# A minibinder on the sheet of a DUF503 protein

The surface covered by the binder was the face of a β-sheet in a DUF503 domain-containing protein from Actinomycetota. It offered exposed hydrophobic side chains, a low stretch of serine and glycine, and a rim that included both ends of the chain.

Target: MVLGLLELELHLPYCNSLKSKRKIVKSIIHKVRNRYNVSISEMDNNDLWQRTLIGISCVSKTENNVKNLFEKIEKEIFDTHLVNKIDKKISIFDSRI

Starting design, a helical minibinder of 85 residues: MTKEEIKKKVKEFLEKGSEYFKKALEGDEEALKKAKKEFIKLLKLFAKEEGGELSEKKVKYFENLSKKEFALFFDAVVQYFKELQ

Here is the predicted structure of the unmutated complex.
Amino acid sequence: MVLGLLELELHLPYCNSLKSKRKIVKSIIHKVRNRYNVSISEMDNNDLWQRTLIGISCVSKTENNVKNLFEKIEKEIFDTHLVNKIDKKISIFDSRI
Amino acid sequence: MTKEEIKKKVKEFLEKGSEYFKKALEGDEEALKKAKKEFIKLLKLFAKEEGGELSEKKVKYFENLSKKEFALFFDAVVQYFKELQ
């Protein structure tokens, strides 16, 4: 059993209010949650209009399955052209080690 | 362990862990500690079943997670086992 955590720090260049940020972030979270078998949420509650931290977690049989799933999710998020990557952190936890 | 014994342990986790975690979301910090304990117990079970052992470093990692970080892992594990049912 392998657990993965993807943390994405994102820039929202076209966002000009907290209300707009919430709409964009909610749309991304809803789309990912509906299409992929993952847990996803906004990880902090900052008041910066153009910045968010999103956490994504999954469980799979292999590390490669986790990494491949995260690559697909990242592509879908960035193909919206609503956000840019500031930073990315992947953590892999194999329960056997 | 047999398949039925593992299934029973998973069911026990889904029931007890979810109950504690629900209280933890309501602000009960002791319930959060208990939810983490049940989660770590499950990880240890699967580590042994897969021929390994959950390291002390990883136990400490999960014990020290924030509520939001733990929620991500907890929900992912619950979702994983619900799909196996």
């Amino acid at each position: 059993m392998v657990l993965g955590l993807l943390e994405l720090e994102l820039h929202l260049p076209y966002c000009n209010s907290l209300k707009s940020k919430r709409k964009i972030v909610k749309s991304i979270i809803h789309k990912v949650r509906n299409r992929y078998n993952v847990s996803i949420s906004e990880m902090d509650n900052n008041d910066l209009w153009q910045r968010t931290l999103i956490g994504i977690s999954c469980v799979s049989k292999t590390e490669n399955n986790v990494k491949n799933l995260f690559e697909k999710i990242e592509k879908e998020i960035f193909d919206t052209h609503l956000v840019n990557k500031i930073d990315k952190k992947i953590s892999i936890f194999d329960s056997r080690i | 362990m047999t398949k039925e014994e593992i299934k029973k342990k998973v069911k026990e986790f889904l029931e007890k862990g979810s109950e504690y975690f629900k209280k933890a979301l309501e602000g009960d910090e002791e319930a959060l500690k208990k939810a983490k304990k049940e989660f770590i117990k499950l990880l240890k079970l699967f580590a042994k079943e897969e021929g390994g052992e959950l390291s002390e470093k990883k136990v400490k990692y999960f014990e020290n997670l924030s509520k939001k970080e733990f929620a991500l892992f907890f929900d992912a594990v619950v979702q994983y086992f619900k799909e196996l049912q």

The binder's fourth helix lay across the sheet, while its second and third helices approached the target's Met1, Leu3 and C-terminal strand. All structures and outcomes here were computed, and none was measured. Each variant was built on the baseline, the best design up to that point, and compared with it.

## 1. Phe73→Tyr and Ala76→Tyr

This variant ranked far worse and gave no reliable bound structure. In the baseline, the binder's Phe73 rested on target Leu3, Leu5 and Phe93, and its Ala76 lay against target Ser57 and Cys58. A hydroxyl in the hydrophobic patch or a ring in the alanine's small space could each have disrupted the fit.

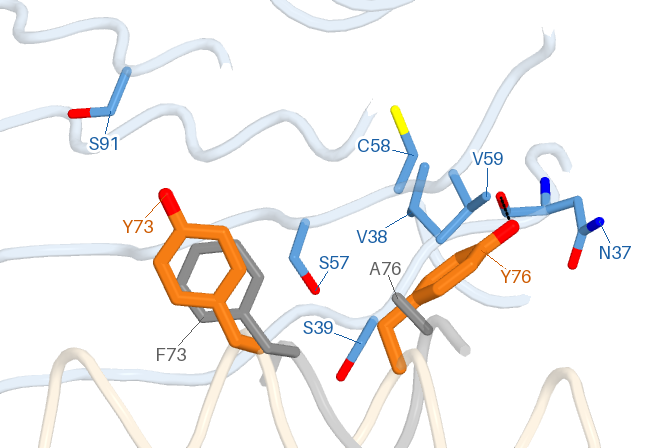
Phe73→Tyr and Ala76→Tyr near target Ser57, Cys58 and Val59, with old side chains gray, new ones orange and target residues blue. Dashes in these pictures mark polar contacts in a single prediction; a bond that most other predictions lack is treated as absent in the text.

## 2. Leu43→Met and Leu54→Gly

Predicted affinity was much lower with these changes. The binder's Leu43 had touched target Leu3, whereas methionine found no stable partner. Binder Phe46 and Glu50 also came away from target Met1. Neither residue at loop position 54 made a lasting contact, though glycine may have loosened the loop.

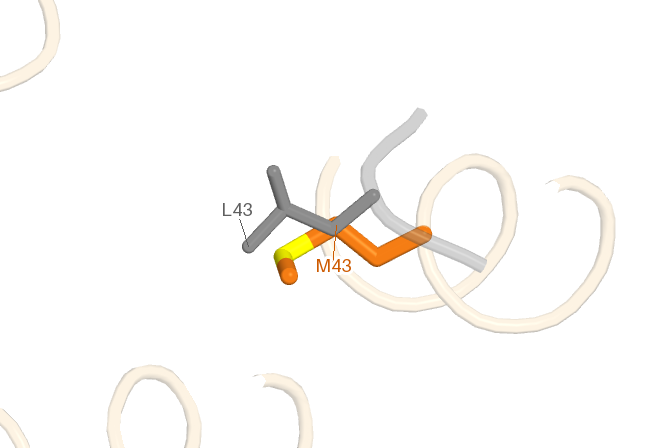
Leu43→Met, with the old binder superposed on the new pose and no target residue near enough to draw.

## 3. Glu50→Ser and Glu83→Asp

Shortening both side chains was expected to hurt. The binder's Asp83 kept the hydrogen bond to target Asn37. Ser50 still touched target Arg96 and avoided the like charge of Asp94, but lost the bond to the Met1 backbone, which suggests that reach mattered more than the repulsion.

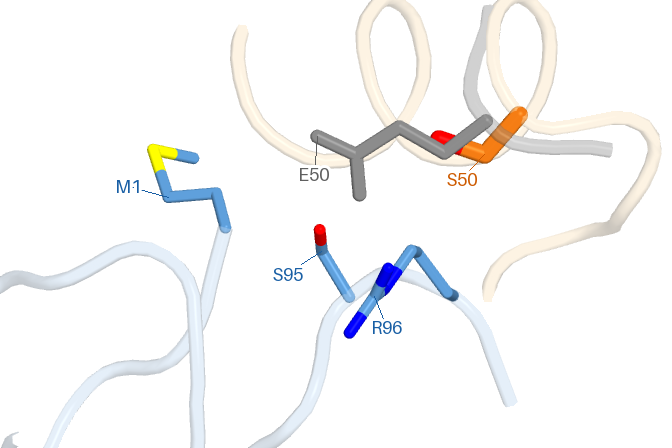
Glu50→Ser beside target Met1, Ser95 and Arg96.

## 4. Phe39→Leu and Ser55→Gly

The variant ranked worse. The binder's Phe39 had reached target Leu3, and the smaller leucine no longer did so consistently. Position 55 had no stable target contact in either form, so lost packing was the visible cost, although a more flexible loop may have contributed.

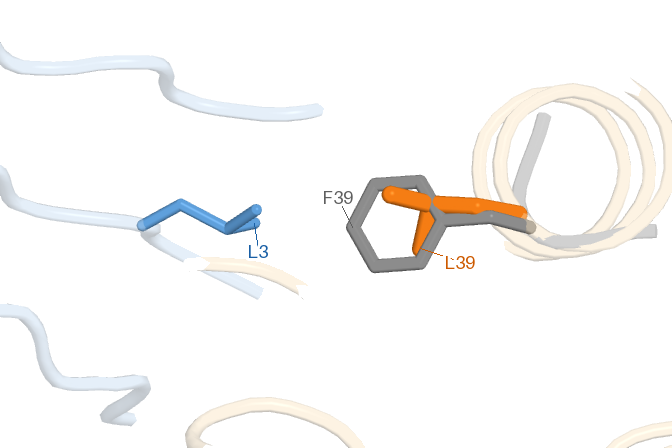
Phe39→Leu next to target Leu3.

## 5. Phe62→Leu and Leu72→Ile

Together these were predicted to be very harmful. At binder position 62, leucine gave up the ring's contacts with target Leu3 and Phe93. Ile72 kept target Met43 and Gly55, but exchanged Ser39 and Ile40 for Leu5 and Ser57 and lost its backbone hydrogen bond to Ser39. Either disturbance could have been responsible.

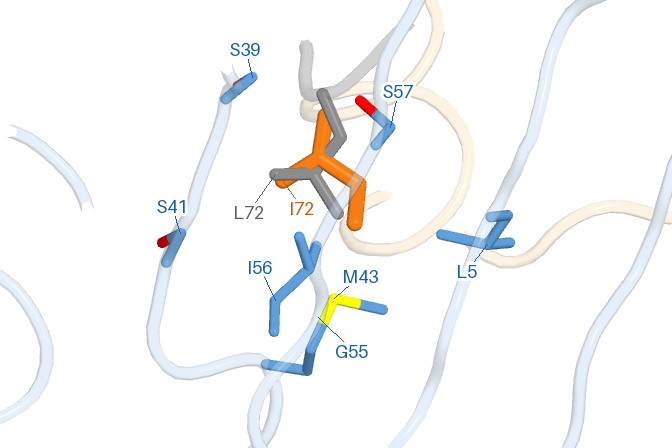
Leu72→Ile among target Leu5, Ser39, Met43, Gly55 and Ser57.

## 6. Leu72→Val and Val77→Lys

This pair ranked far below the baseline, and the model could not place the binder with confidence. The binder's Leu72 had covered the low stretch around target Gly55, and its Val77 had met target Val59. Shrinking one hydrophobic side chain and putting a charge on the other plausibly weakened the seating of the fourth helix.

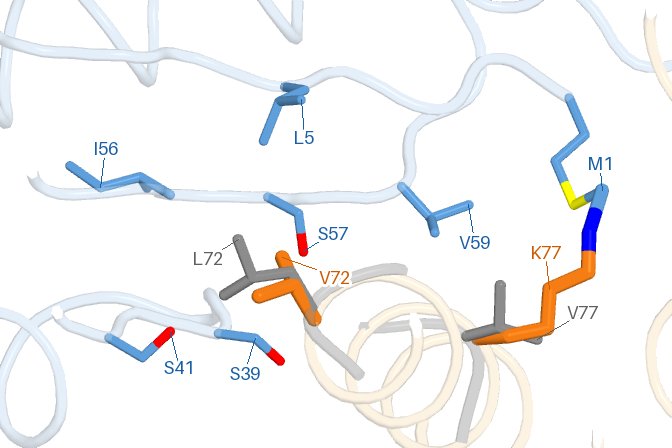
Leu72→Val and Val77→Lys near target Leu5, Ser39, Ser57 and Val59.

## 7. Leu72→Val

On its own, this change lowered predicted affinity sharply. The binder's Val72 retained the backbone bond to target Ser39 and touched Ser57, but let go of Ile40, Met43 and Gly55. The site seemed to need leucine's length and shape. Valine and isoleucine both branch close to the backbone, which also suits a helix less well.

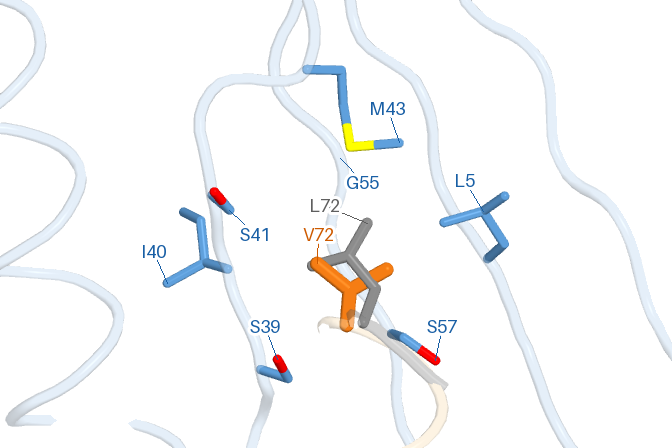
Leu72→Val facing target Ser39, Ile40, Met43, Gly55 and Ser57.

## 8. Glu53→Tyr and Tyr61→Leu

These changes ranked worse. The binder's Tyr53 only grazed the target's tail, much as the glutamate had, and Leu61 still met target Phe93. Binder Gln79 lost its bond to the backbone of target Val38, but the contacts offered no clear explanation.

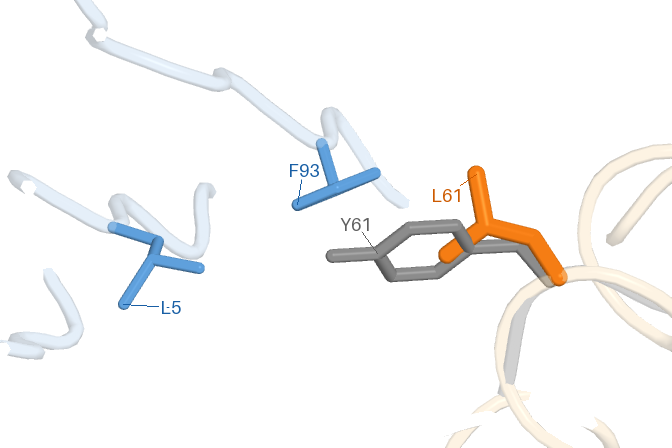
Tyr61→Leu beside target Leu5 and Phe93.

## 9. Phe73→Leu

Leucine here was predicted to be helpful, and the variant became the baseline. The binder's Leu73 touched only target Leu3, where the ring had also reached Leu5 and Phe93. Its neighbor Leu72 picked up target Leu5 and switched its backbone hydrogen bond from Ser39 to Ser57. The smaller side chain may have let the helix settle more comfortably on the sheet.

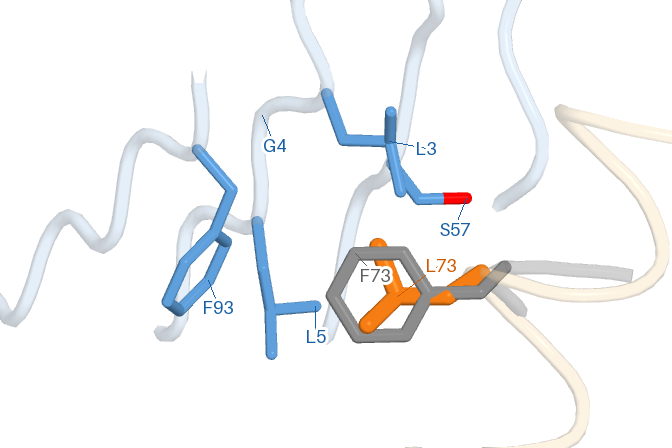
Phe73→Leu over target Leu3, Leu5 and Phe93.

## 10. Phe70→Leu

Predicted affinity fell with this change. Neither side chain at binder position 70 had a lasting target contact, yet binder Asp75 lost its hold on target Ser39, and binder Val77 left target Leu3. The ring probably supported the fourth helix from within the binder.

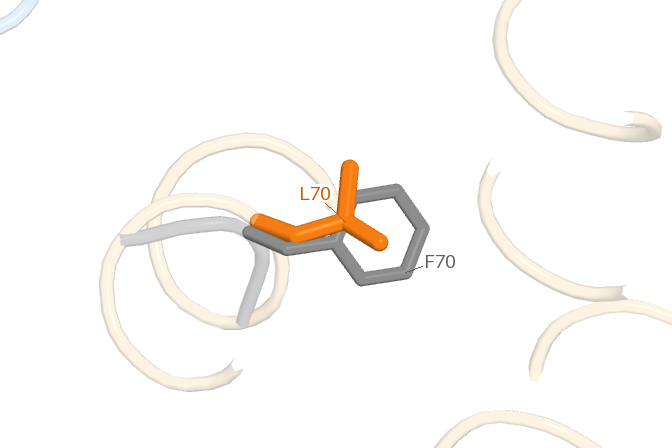
Phe70→Leu, with no target residue close enough to be shown.

## 11. Leu73→Thr and Asp75→Gln

The combination was expected to hurt badly. The binder's Thr73 still touched target Leu3, and Gln75 still hydrogen-bonded to target Ser39, though without packing against it. Binder Leu43 and Val77 both lost target Leu3, and new hydrogen bonds to target Ser91 and Asn37 did not compensate. Threonine may have been too small and polar for this patch, but it was not tested alone.

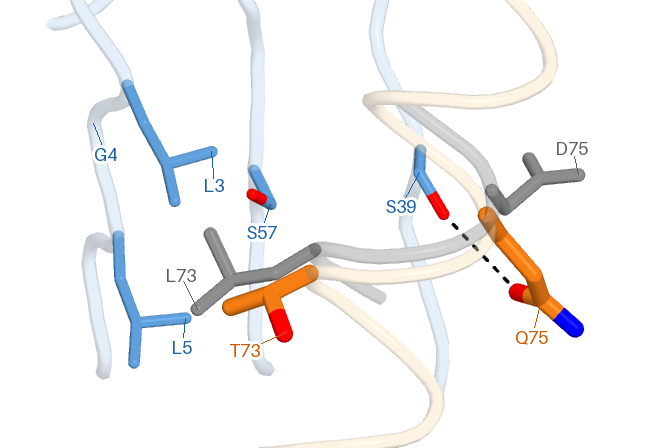
Leu73→Thr and Asp75→Gln near target Leu3, Leu5, Ser39 and Ser57.

## 12. Leu43→Arg and Phe46→Lys

This variant ranked much worse. The binder's Arg43 left target Leu3 for Met1, Ser95 and a hydrogen bond to the Phe93 backbone, while Lys46 stayed against target Met1. Despite those contacts, positive charges were probably poor substitutes for hydrophobic side chains that covered the target and may also have held the binder together.

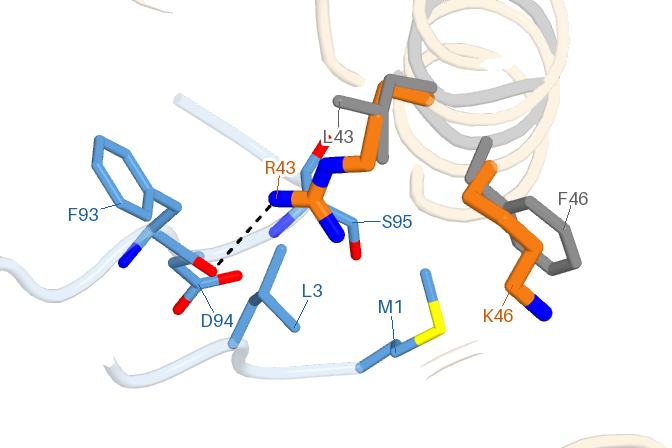
Leu43→Arg and Phe46→Lys beside target Met1, Leu3, Phe93 and Ser95.

## 13. Leu54→Met and Glu69→Gln

Predicted affinity was higher, and both changes joined Leu73 in the baseline. The binder's Glu69 had sat near the like charge of target Glu7. Glutamine hydrogen-bonded to that residue while still packing on Leu5 and Met43. Binder Met54 reached target Phe93, which leucine had not, and binder Gly52 gained a backbone-to-backbone bond with target Ser95. Both changes made chemical sense, but their shares could not be separated.

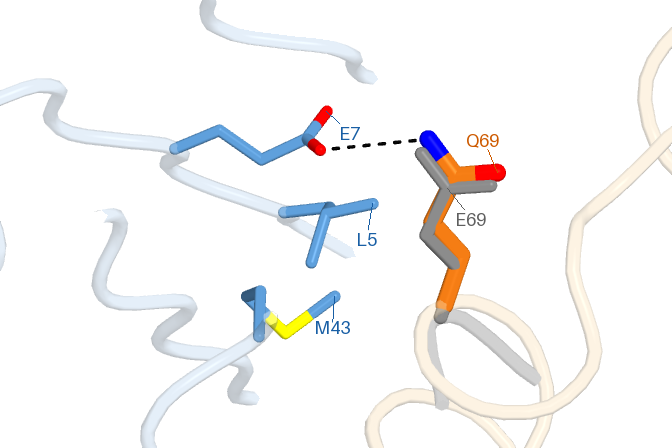
Glu69→Gln with target Leu5, Glu7 and Met43.

## 14. Phe46→Val and Gly52→Asp

The pair was predicted to be harmful. The binder's Val46 still touched target Met1. Asp52 met target Arg96 and bonded to the Ile97 backbone, but the main-chain bonds from binder positions 52 and 53 to target Ser95 and Ile97 disappeared. Glycine may have allowed the loop shape needed for that pairing, although the missing ring at 46 could also have mattered.

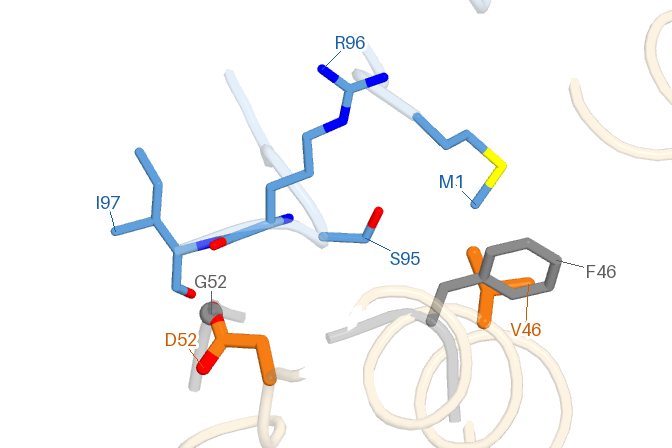
Phe46→Val and Gly52→Asp near target Met1, Ser95, Arg96 and Ile97.

## 15. Glu50→Gly

Removing this side chain ranked worse. The binder's Glu50 had hydrogen-bonded to target Ser95 and the Met1 backbone, whereas glycine merely brushed Arg96. The adjoining loop also lost its main-chain bonds to the target's tail. As the serine variant had suggested, a long polar side chain seemed useful for tying down the target's ends.

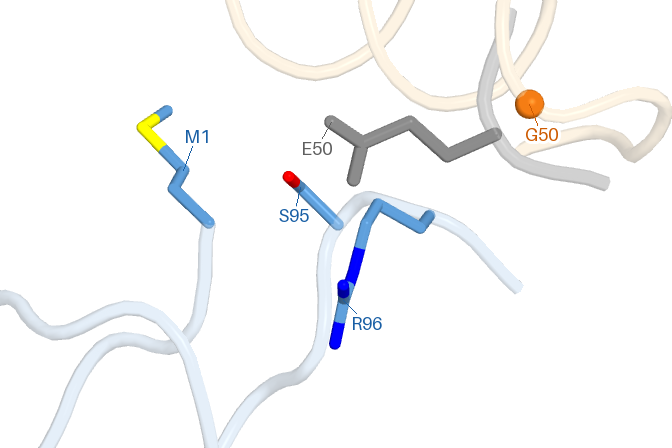
Glu50→Gly beside target Met1, Ser95 and Arg96.

## 16. Val77→Lys

Lysine here brought a large drop in predicted affinity. The binder's Val77 had packed against target Leu3, but lysine only skimmed Val59. Binder Phe46 lost target Met1, and Gly52 lost its bond to target Ser95. A charge was apparently poorly tolerated on this hydrophobic surface, so either change in variant 6 could have been costly by itself.

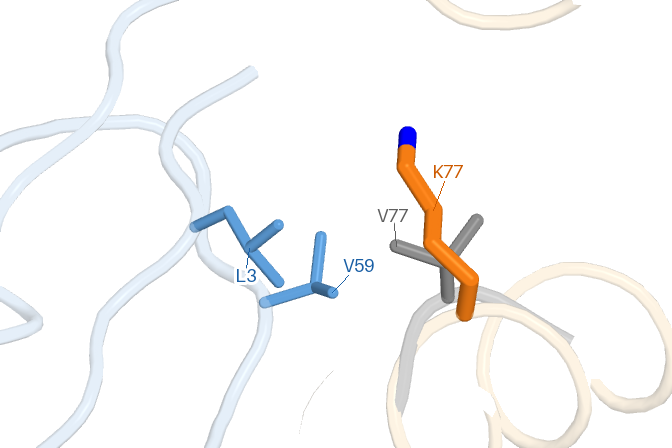
Val77→Lys near target Leu3 and Val59.

## What the target wants from a binder

The best design was variant 13, carrying Leu54→Met, Glu69→Gln and Phe73→Leu. It ranked far better than the start, and its interface was modelled with confidence.

Final design: MTKEEIKKKVKEFLEKGSEYFKKALEGDEEALKKAKKEFIKLLKLFAKEEGGEMSEKKVKYFENLSKKQFALLFDAVVQYFKELQ

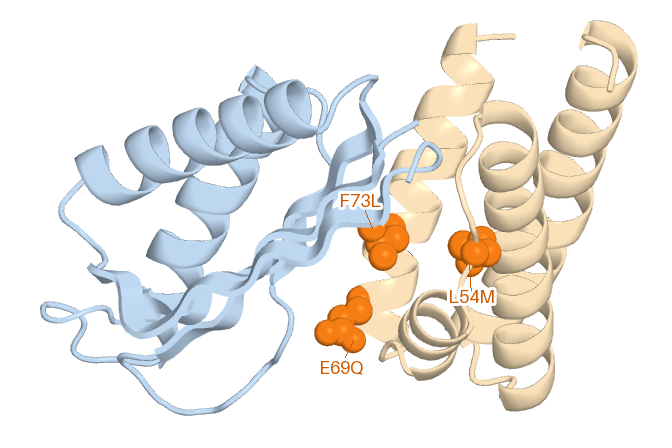
The whole final complex, with the target pale blue, the binder pale orange and side chains that differ from the start as orange spheres.

The predictions favored hydrophobic cover over target Met1, Leu3, Leu5 and Phe93, supplied by binder Phe39, Leu43, Phe46, Met54, Phe62, Leu73 and Val77. Fit appeared to matter more than bulk: leucine ranked above phenylalanine at 73, and well above valine at 72. Binder Ala76 suited the close approach to target Ser57 and Cys58, and Phe70 was worth keeping, probably as internal support.

At the rim, the preferred design had a long hydrogen-bonding side chain at binder position 50, glycine at 52 in the loop that paired with the target's tail, and a neutral amide at 69 facing target Glu7. The amide, like Met54, Ala76 and several other preferences, was judged only alongside another change. The predictions argued against putting charges on the hydrophobic patch, shortening Leu72 or Glu50, and trimming a ring simply because it did not touch the target.